# Nanobody contacts on a Moraxella hemerythrin domain protein

Target, a hemerythrin domain-containing protein from Moraxella: MSQSDIFSTLIHHHDIQRKLCQDFQHAITQQDRPKAESAFIPLKNELEAHAAAEERHLYVPVMAFDDGLELSRHAIAEHHEMDEMMAVLSDGRTGDERFFKTAQELIDETCTI

Starting nanobody, numbered sequentially along the chain: EVQLVESGGGLVQAGGSLRLSCAASGFTGSISISYWYRQAPGKEREWVAAIDSGGKTVYADSVKGRFTISRDNSKNTVYLQMNSLKPEDTAVYYCNVFIKEVKFFADAYWGQGTQVTVSS

The predicted pose of the binder on its target:
């Protein structure tokens, strides 16, 4: 995959993500939990796909070198933190207060609205 | 919008030195990881050096000990100090900067490239 293909892939994810973030933010602002859960399903899928694309394409140039593995570990740790937040939002047993607080935090740390 | 301005290229005799700069502007957030690449005539673009947000550096074997990548966060600028230049270092040098405007994702940006020519 060429460098221009990598850019096109990451740009495409940003465009999709922004729209899905807006829909999710709207539901959170209205404190409408059923609507927020519906909006979160496609957003979660996109965030997972975006993180996988970033991990595959962003850090590969340095992975063959001793110090390069350490550079990639920081990005992977951040994506793991995001995955934990998404698990809270996907658990139907999460109370409303925790759900909306975590949802707003996820938006703040993944979205440019 | 994000802008990258590369400078510092030119013609130099073998054994000489050049310092390349890549200044980034037009964004909120921070530079995450930055790379220098180069492309010689008729060859594929190759990776040269990387620096992360904490200042940790990695180099290709062909430049290790001669080139130093560095960054100045107050100026959002990445540098490549190139010492002991050889004719085989002749190439267009590109900076590649990753910028995080949100915690969990970064965007990649490329400069237009700057020519480095090392004469015998």
């Amino acid at each position: 995959m060429s460098q221009s293909d990598i850019f096109s892939t990451l740009i495409h994810h940003h465009d999709i993500q922004r729209k899905l973030c807006q829909d999710f933010q709207h539901a959170i602002t209205q404190q409408d939990r059923p609507k927020a859960e519906s909006a979160f399903i496609p957003l979660k899928n996109e965030l997972e796909a975006h993180a996988a694309a970033e991990e595959r394409h962003l850090y590969v140039p340095v992975m063959a070198f001793d110090d390069g593995l350490e550079l990639s570990r920081h990005a992977i740790a951040e994506h793991h933190e995001m995955d934990e937040m998404m698990a809270v939002l996907s658990d139907g047993r999460t109370g409303d207060e925790r759900f909306f607080k975590t949802a707003q935090e996820l938006i703040d740390e993944t979205c440019t609205i | 919008e994000v802008q990258l301005v590369e400078s510092g290229g030119g013609l130099v005799q073998a054994g000489g030195s050049l310092r390349l700069s890549c200044a980034a502007s037009g964004f909120t957030g921070s530079i995450s990881i930055s790379y220098w690449y180069r492309q010689a005539p008729g060859k594929e673009r190759e990776w040269v050096a990387a620096i992360d947000s904490g200042g940790k550096t990695v180099y290709a074997d062909s430049v290790k000990g001669r080139f130093t990548i560095s960054r100045d966060n107050s100026k959002n600028t990445v540098y490549l100090q190139m010492n002991s230049l050889k004719p085989e270092d002749t190439a267009v040098y590109y900076c590649n900067v990753f910028i995080k405007e949100v915690k969990f994702f970064a965007d990649a940006y490329w400069g237009q490239g700057t020519q480095v020519t090392v004469s015998s």

Every structure and outcome here was computed, and none was measured.

## CDR2 and CDR3 against the helices

The first step, D52V/D107Q, left computed binding about level, so the starting design remained the template. In CDR2, Val52 touched target Leu71 as the aspartate had. In CDR3, Gln107 stayed against target His14 but gave up the hydrogen bond to it, a loss the pair seemed to tolerate.

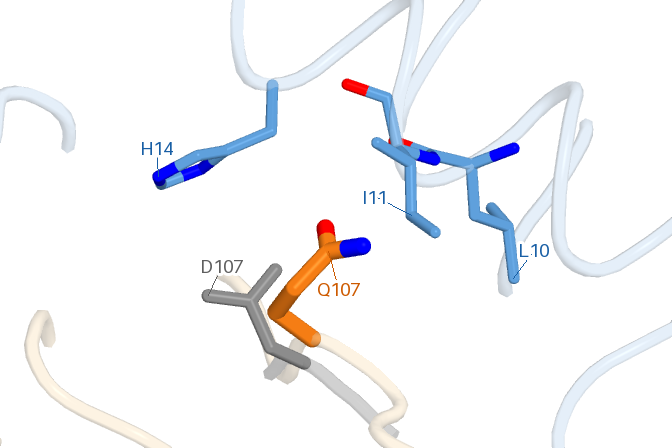
D107Q near target Leu10, Ile11 and His14, with the old side chain gray, the new one orange and target residues blue. Here and below, any dashes link polar atoms that lie close in one sampled model; only those that persist from model to model count as bonds in the text.

With A106P, computed binding went down. The backbone of binder Ala106 had hydrogen-bonded to target Glu54, and the variant could not be placed reliably. Proline lacks an amide hydrogen, so it probably could not make that bond.

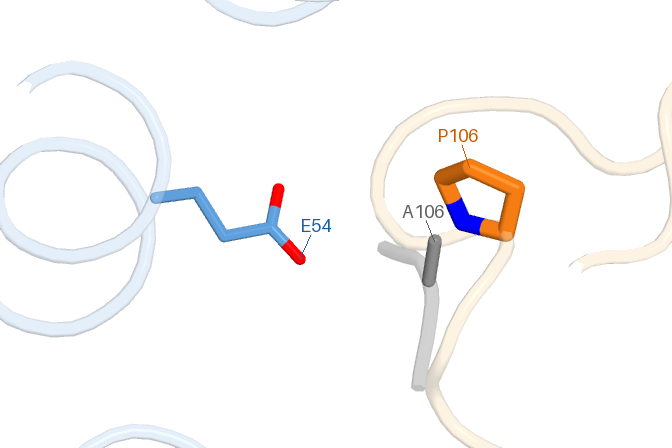
A106P beside target Glu54.

F104L sent computed binding sharply down and left the pose uncertain. Binder Phe104 had lain among target Glu78, Glu81, Met82, Met85, Glu109 and Thr110, its backbone bonded to His79 and Glu109. Leucine may have filled this broad site less well.

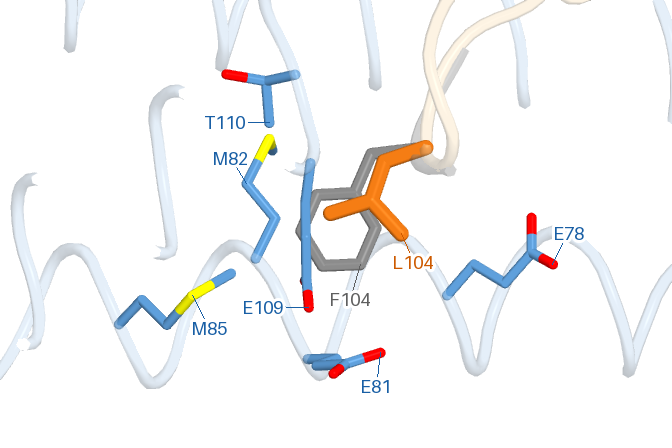
F104L among target Glu78, Glu81, Met82, Met85, Glu109 and Thr110.

F105W also took computed binding far down, without a trustworthy pose. Binder Phe105 had occupied a pocket lined by target Gln17, Leu47, His50, Ala51, Met82 and Thr110, which was perhaps too tight for an indole.

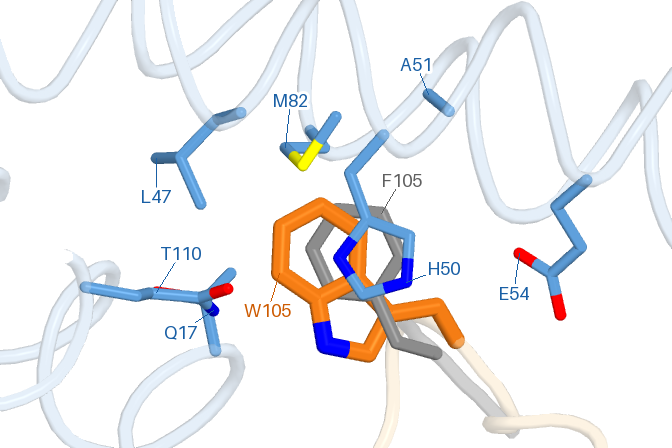
F105W with target Gln17, Leu47, His50, Ala51, Met82 and Thr110.

Computed binding went up with V58M/K103R/F105L, which became the template. In CDR2, the longer Met58 kept valine's contacts with target Phe65, Asp67 and Leu71 and added Val62 and Gly68. Binder Arg103 preserved lysine's salt bridge to target Glu81 and backbone bond to Glu109. Binder Leu105 stayed in its pocket, though no longer reaching Gln17 or Leu47. Methionine's wider coverage was a plausible benefit, but no replacement was tested alone.

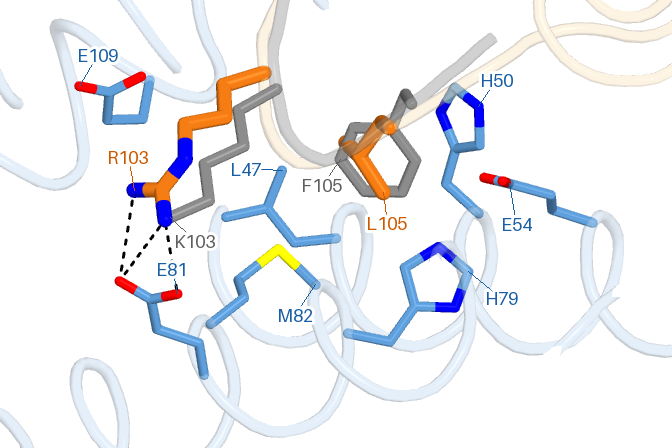
F105L and K103R near target Leu47, His50, Glu81, Met82 and Glu109.

## The patch around His57 and Leu58, and the acidic rim

I33V/A108I raised computed binding again and was carried forward. In CDR1, Val33 kept isoleucine's contact with target Leu58, which binder Tyr35 now also leaned on. In CDR3, Ile108 settled against target His57, which alanine had only grazed. The added packing may have helped, though the replacements could not be judged separately.

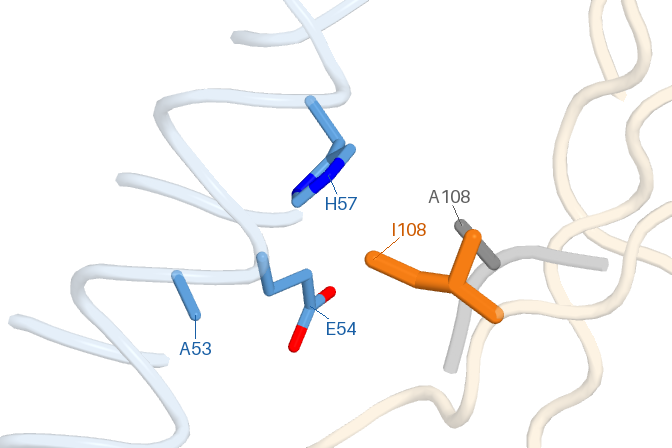
A108I beside target Ala53, Glu54 and His57.

Under F98T/K100R/R103K, computed binding went down. Binder Phe98 had covered target Glu54, His57 and Leu58, whereas threonine merely brushed His57. Binder Arg100 formed a salt bridge with target Glu54 in place of lysine's with Glu78, and Lys103 kept the one with Glu81. Binder Tyr35 also lost its hydrogen bond to the backbone of target Leu58. A weaker hold on this patch was one possible cause.

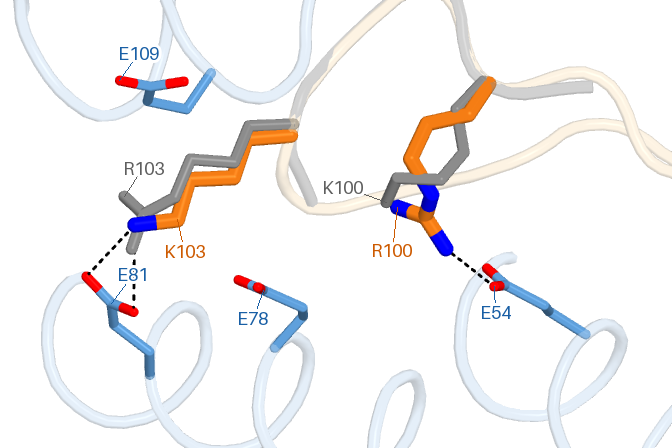
R103K and K100R with target Glu54, Glu78, Glu81 and Glu109.

F104A brought computed binding steeply down, and no dependable pose emerged. A methyl group presumably left most of the ring's site beside target Met82 and Met85 empty.

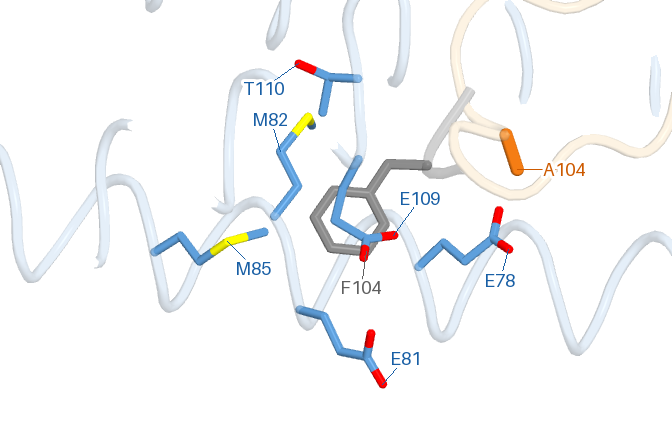
F104A among target Glu78, Glu81, Met82, Met85, Glu109 and Thr110.

V33T moved computed binding up and gave a new template. Binder Thr33, similar in shape to valine but more polar, still rested on target Leu58. Nearby, binder Tyr35 gained contact with target Leu71 as Asp52 drew away from it. These small shifts did not clearly explain the gain.

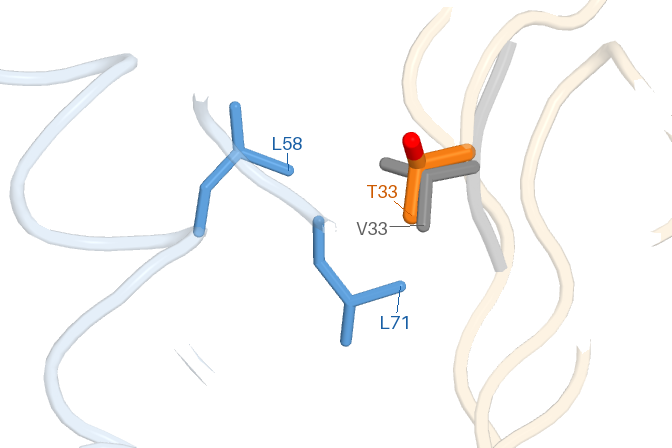
V33T near target Leu58 and Leu71.

After R103F, computed binding went far down and the pose was unresolved. Binder Arg103 had paired with target Glu81 and lain against Glu109. Lysine and arginine had both made that salt bridge, so this acidic rim probably needed a positive charge.

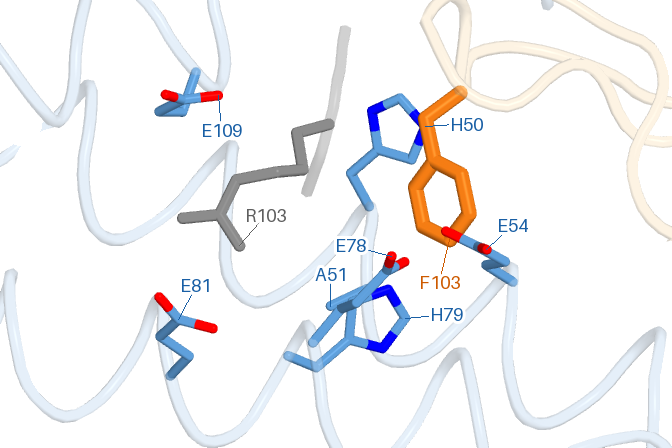
R103F, laid onto the earlier design's pose, near target Glu78, His79, Glu81 and Glu109.

## The Leu71 surface and the CDR3 pockets

D52I drove computed binding well down. Binder Ile52 pressed on target Leu71, which aspartate had scarcely reached, while binder Trp47 lost target Val62 and Met58 lost Gly68. Isoleucine may have displaced its neighbors. However, the Trp47 contact had also disappeared in the neutral step containing Val52, so the size of the drop was not well explained.

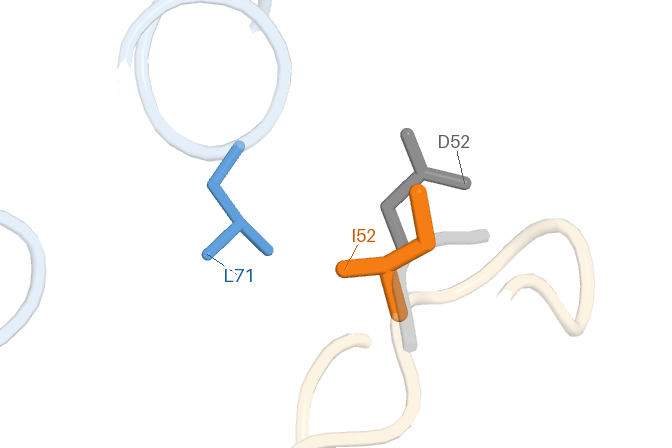
D52I beside target Leu71.

Y35F/F104I produced a large fall in computed binding, with no credible pose. Binder Tyr35 had touched target Leu58, Pro61 and Leu71, and phenylalanine lacked the hydroxyl to bond with the Leu58 backbone. Isoleucine meanwhile removed the binder's ring from the Met82 and Met85 site. Either loss could have been responsible.

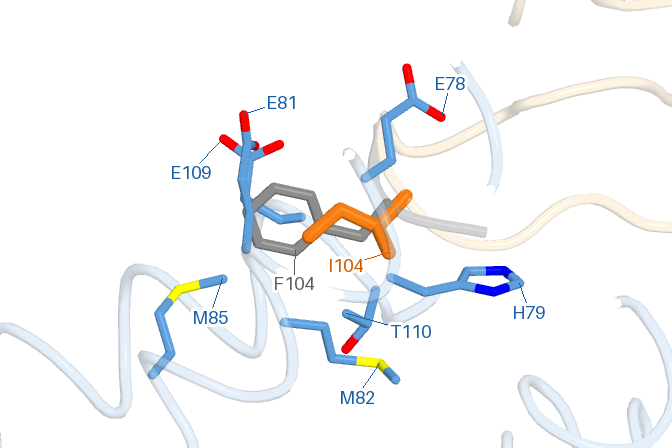
F104I among target Glu78, His79, Glu81, Met82, Met85 and Glu109.

Computed binding went down with K56L/F104L/L105R. In CDR2, Leu56 kept lysine's contact with target Glu70 and added Leu71. Binder Leu104 could be placed this time, but lacked phenylalanine's contacts with target Met85 and Thr110 and the backbone bond to His79. Binder Arg105 hydrogen-bonded to target Gln17 and the Thr110 backbone while giving up Ala51 and Met82. The new polar bonds apparently did not offset the lost packing.

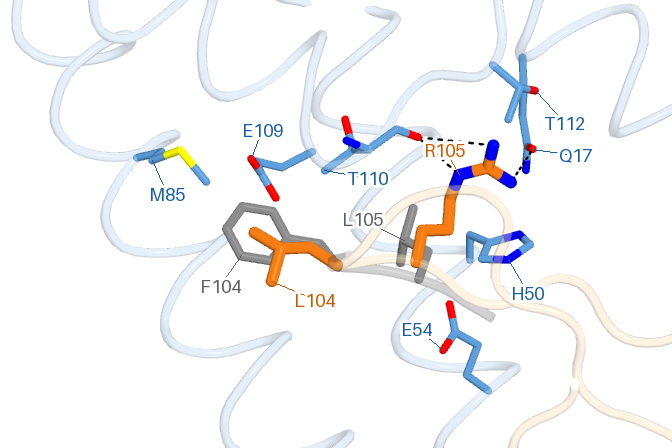
F104L and L105R near target Gln17, His50, Met85, Glu109 and Thr110.

## The edges of CDR3

F98H/V102I pulled computed binding far down. Binder His98 kept target Leu58 but lost Glu54 and His57, and binder Ile102 kept target Glu109 and Thr110 but lost Cys111. As in the step containing F98T, binder Tyr35 lost its bond to Leu58, hinting that Phe98 helped hold that region in place.

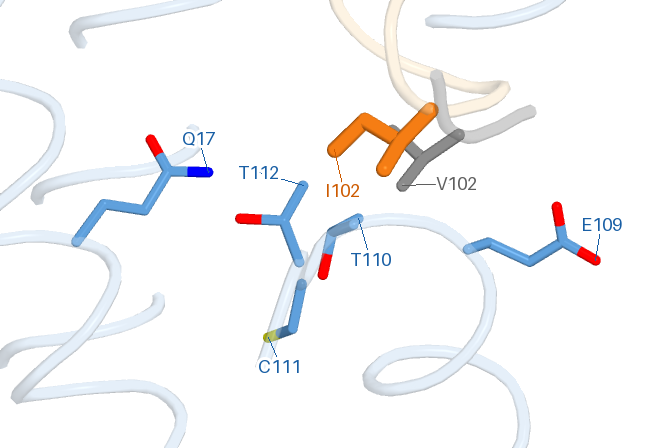
V102I near target Glu109, Thr110, Cys111 and Thr112.

With D107H, computed binding went down heavily. In the template, binder Asp107 hydrogen-bonded to target His14 and His50. Histidine touched both but bonded only to His14. Since uncharged glutamine had been tolerated in an earlier pair, the ring's bulk or geometry may have mattered more than the lost charge.

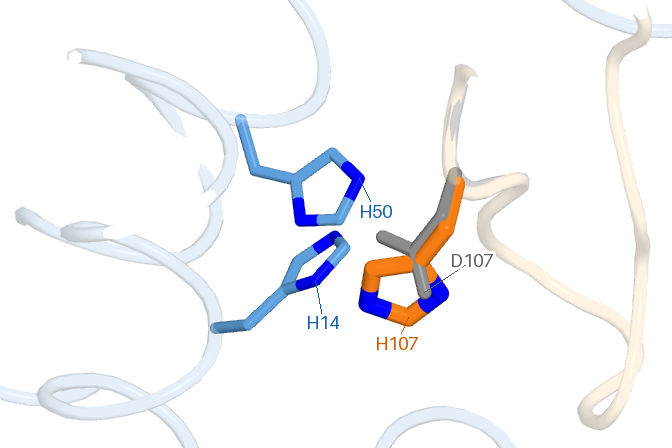
D107H with target His14 and His50.

V102P likewise sent computed binding far down. Binder Pro102 retained valine's contacts with target Glu109 and Thr110 but, like isoleucine, missed Cys111. That loss seemed small for such a drop, and proline may also have strained the loop.

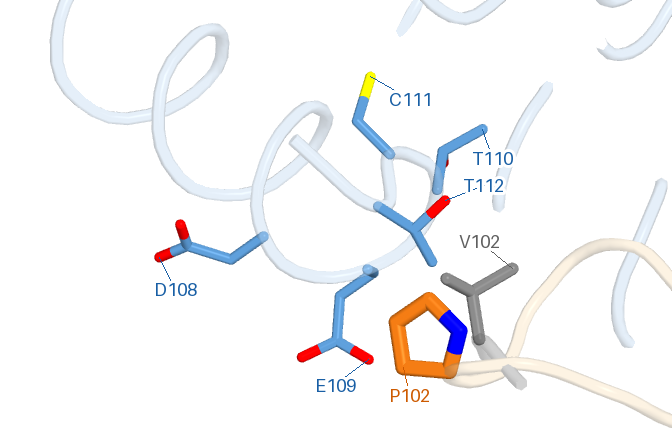
V102P near target Glu109, Thr110 and Cys111.

## What the target favors

The best design carried I33T/V58M/K103R/F105L/A108I. Its computed binding was far above that of the start, and its interface was modelled with confidence.

Final sequence: EVQLVESGGGLVQAGGSLRLSCAASGFTGSISTSYWYRQAPGKEREWVAAIDSGGKTMYADSVKGRFTISRDNSKNTVYLQMNSLKPEDTAVYYCNVFIKEVRFLADIYWGQGTQVTVSS

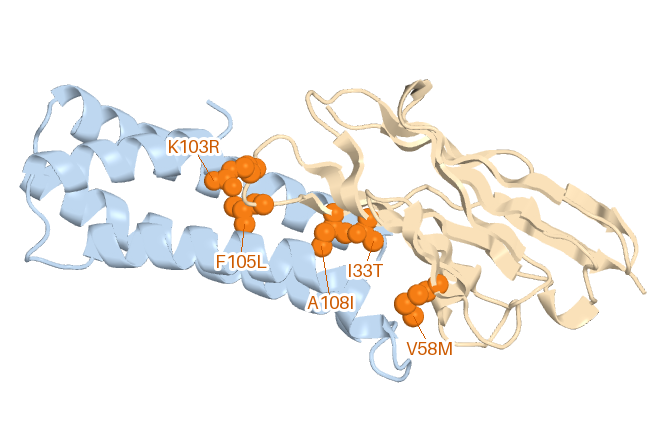
The final complex, with the target pale blue, the binder pale orange and side chains that differ from the start as orange spheres.

The predictions favored a binder anchored by CDR3. Phe104 filled the site beside target Met82 and Met85, and every variant with an aliphatic residue there fared worse. Around it, the preferred residues were Val102 against target Cys111, a positive side chain at 103 for Glu81, and leucine or phenylalanine at 105 against Ala51 and Met82. Ala106 offered a free backbone amide to target Glu54, Asp107 bonded to His14 and His50, and Lys100 paired with Glu78.

On the adjoining surface, the models favored binder Phe98 and Ile108 over target His57, Thr33 and Tyr35 at Leu58, and Met58 and framework Trp47 across the loop bearing Val62 and Phe65. The support for Met58, Leu105, Ile108 and arginine over lysine at 103 came only from combined replacements.

The predictions argued against proline at binder positions 102 and 106, phenylalanine at 103, tryptophan at 105, histidine at 107 and isoleucine at 52. Combinations that removed Phe98 or the Tyr35 hydroxyl were also disfavored.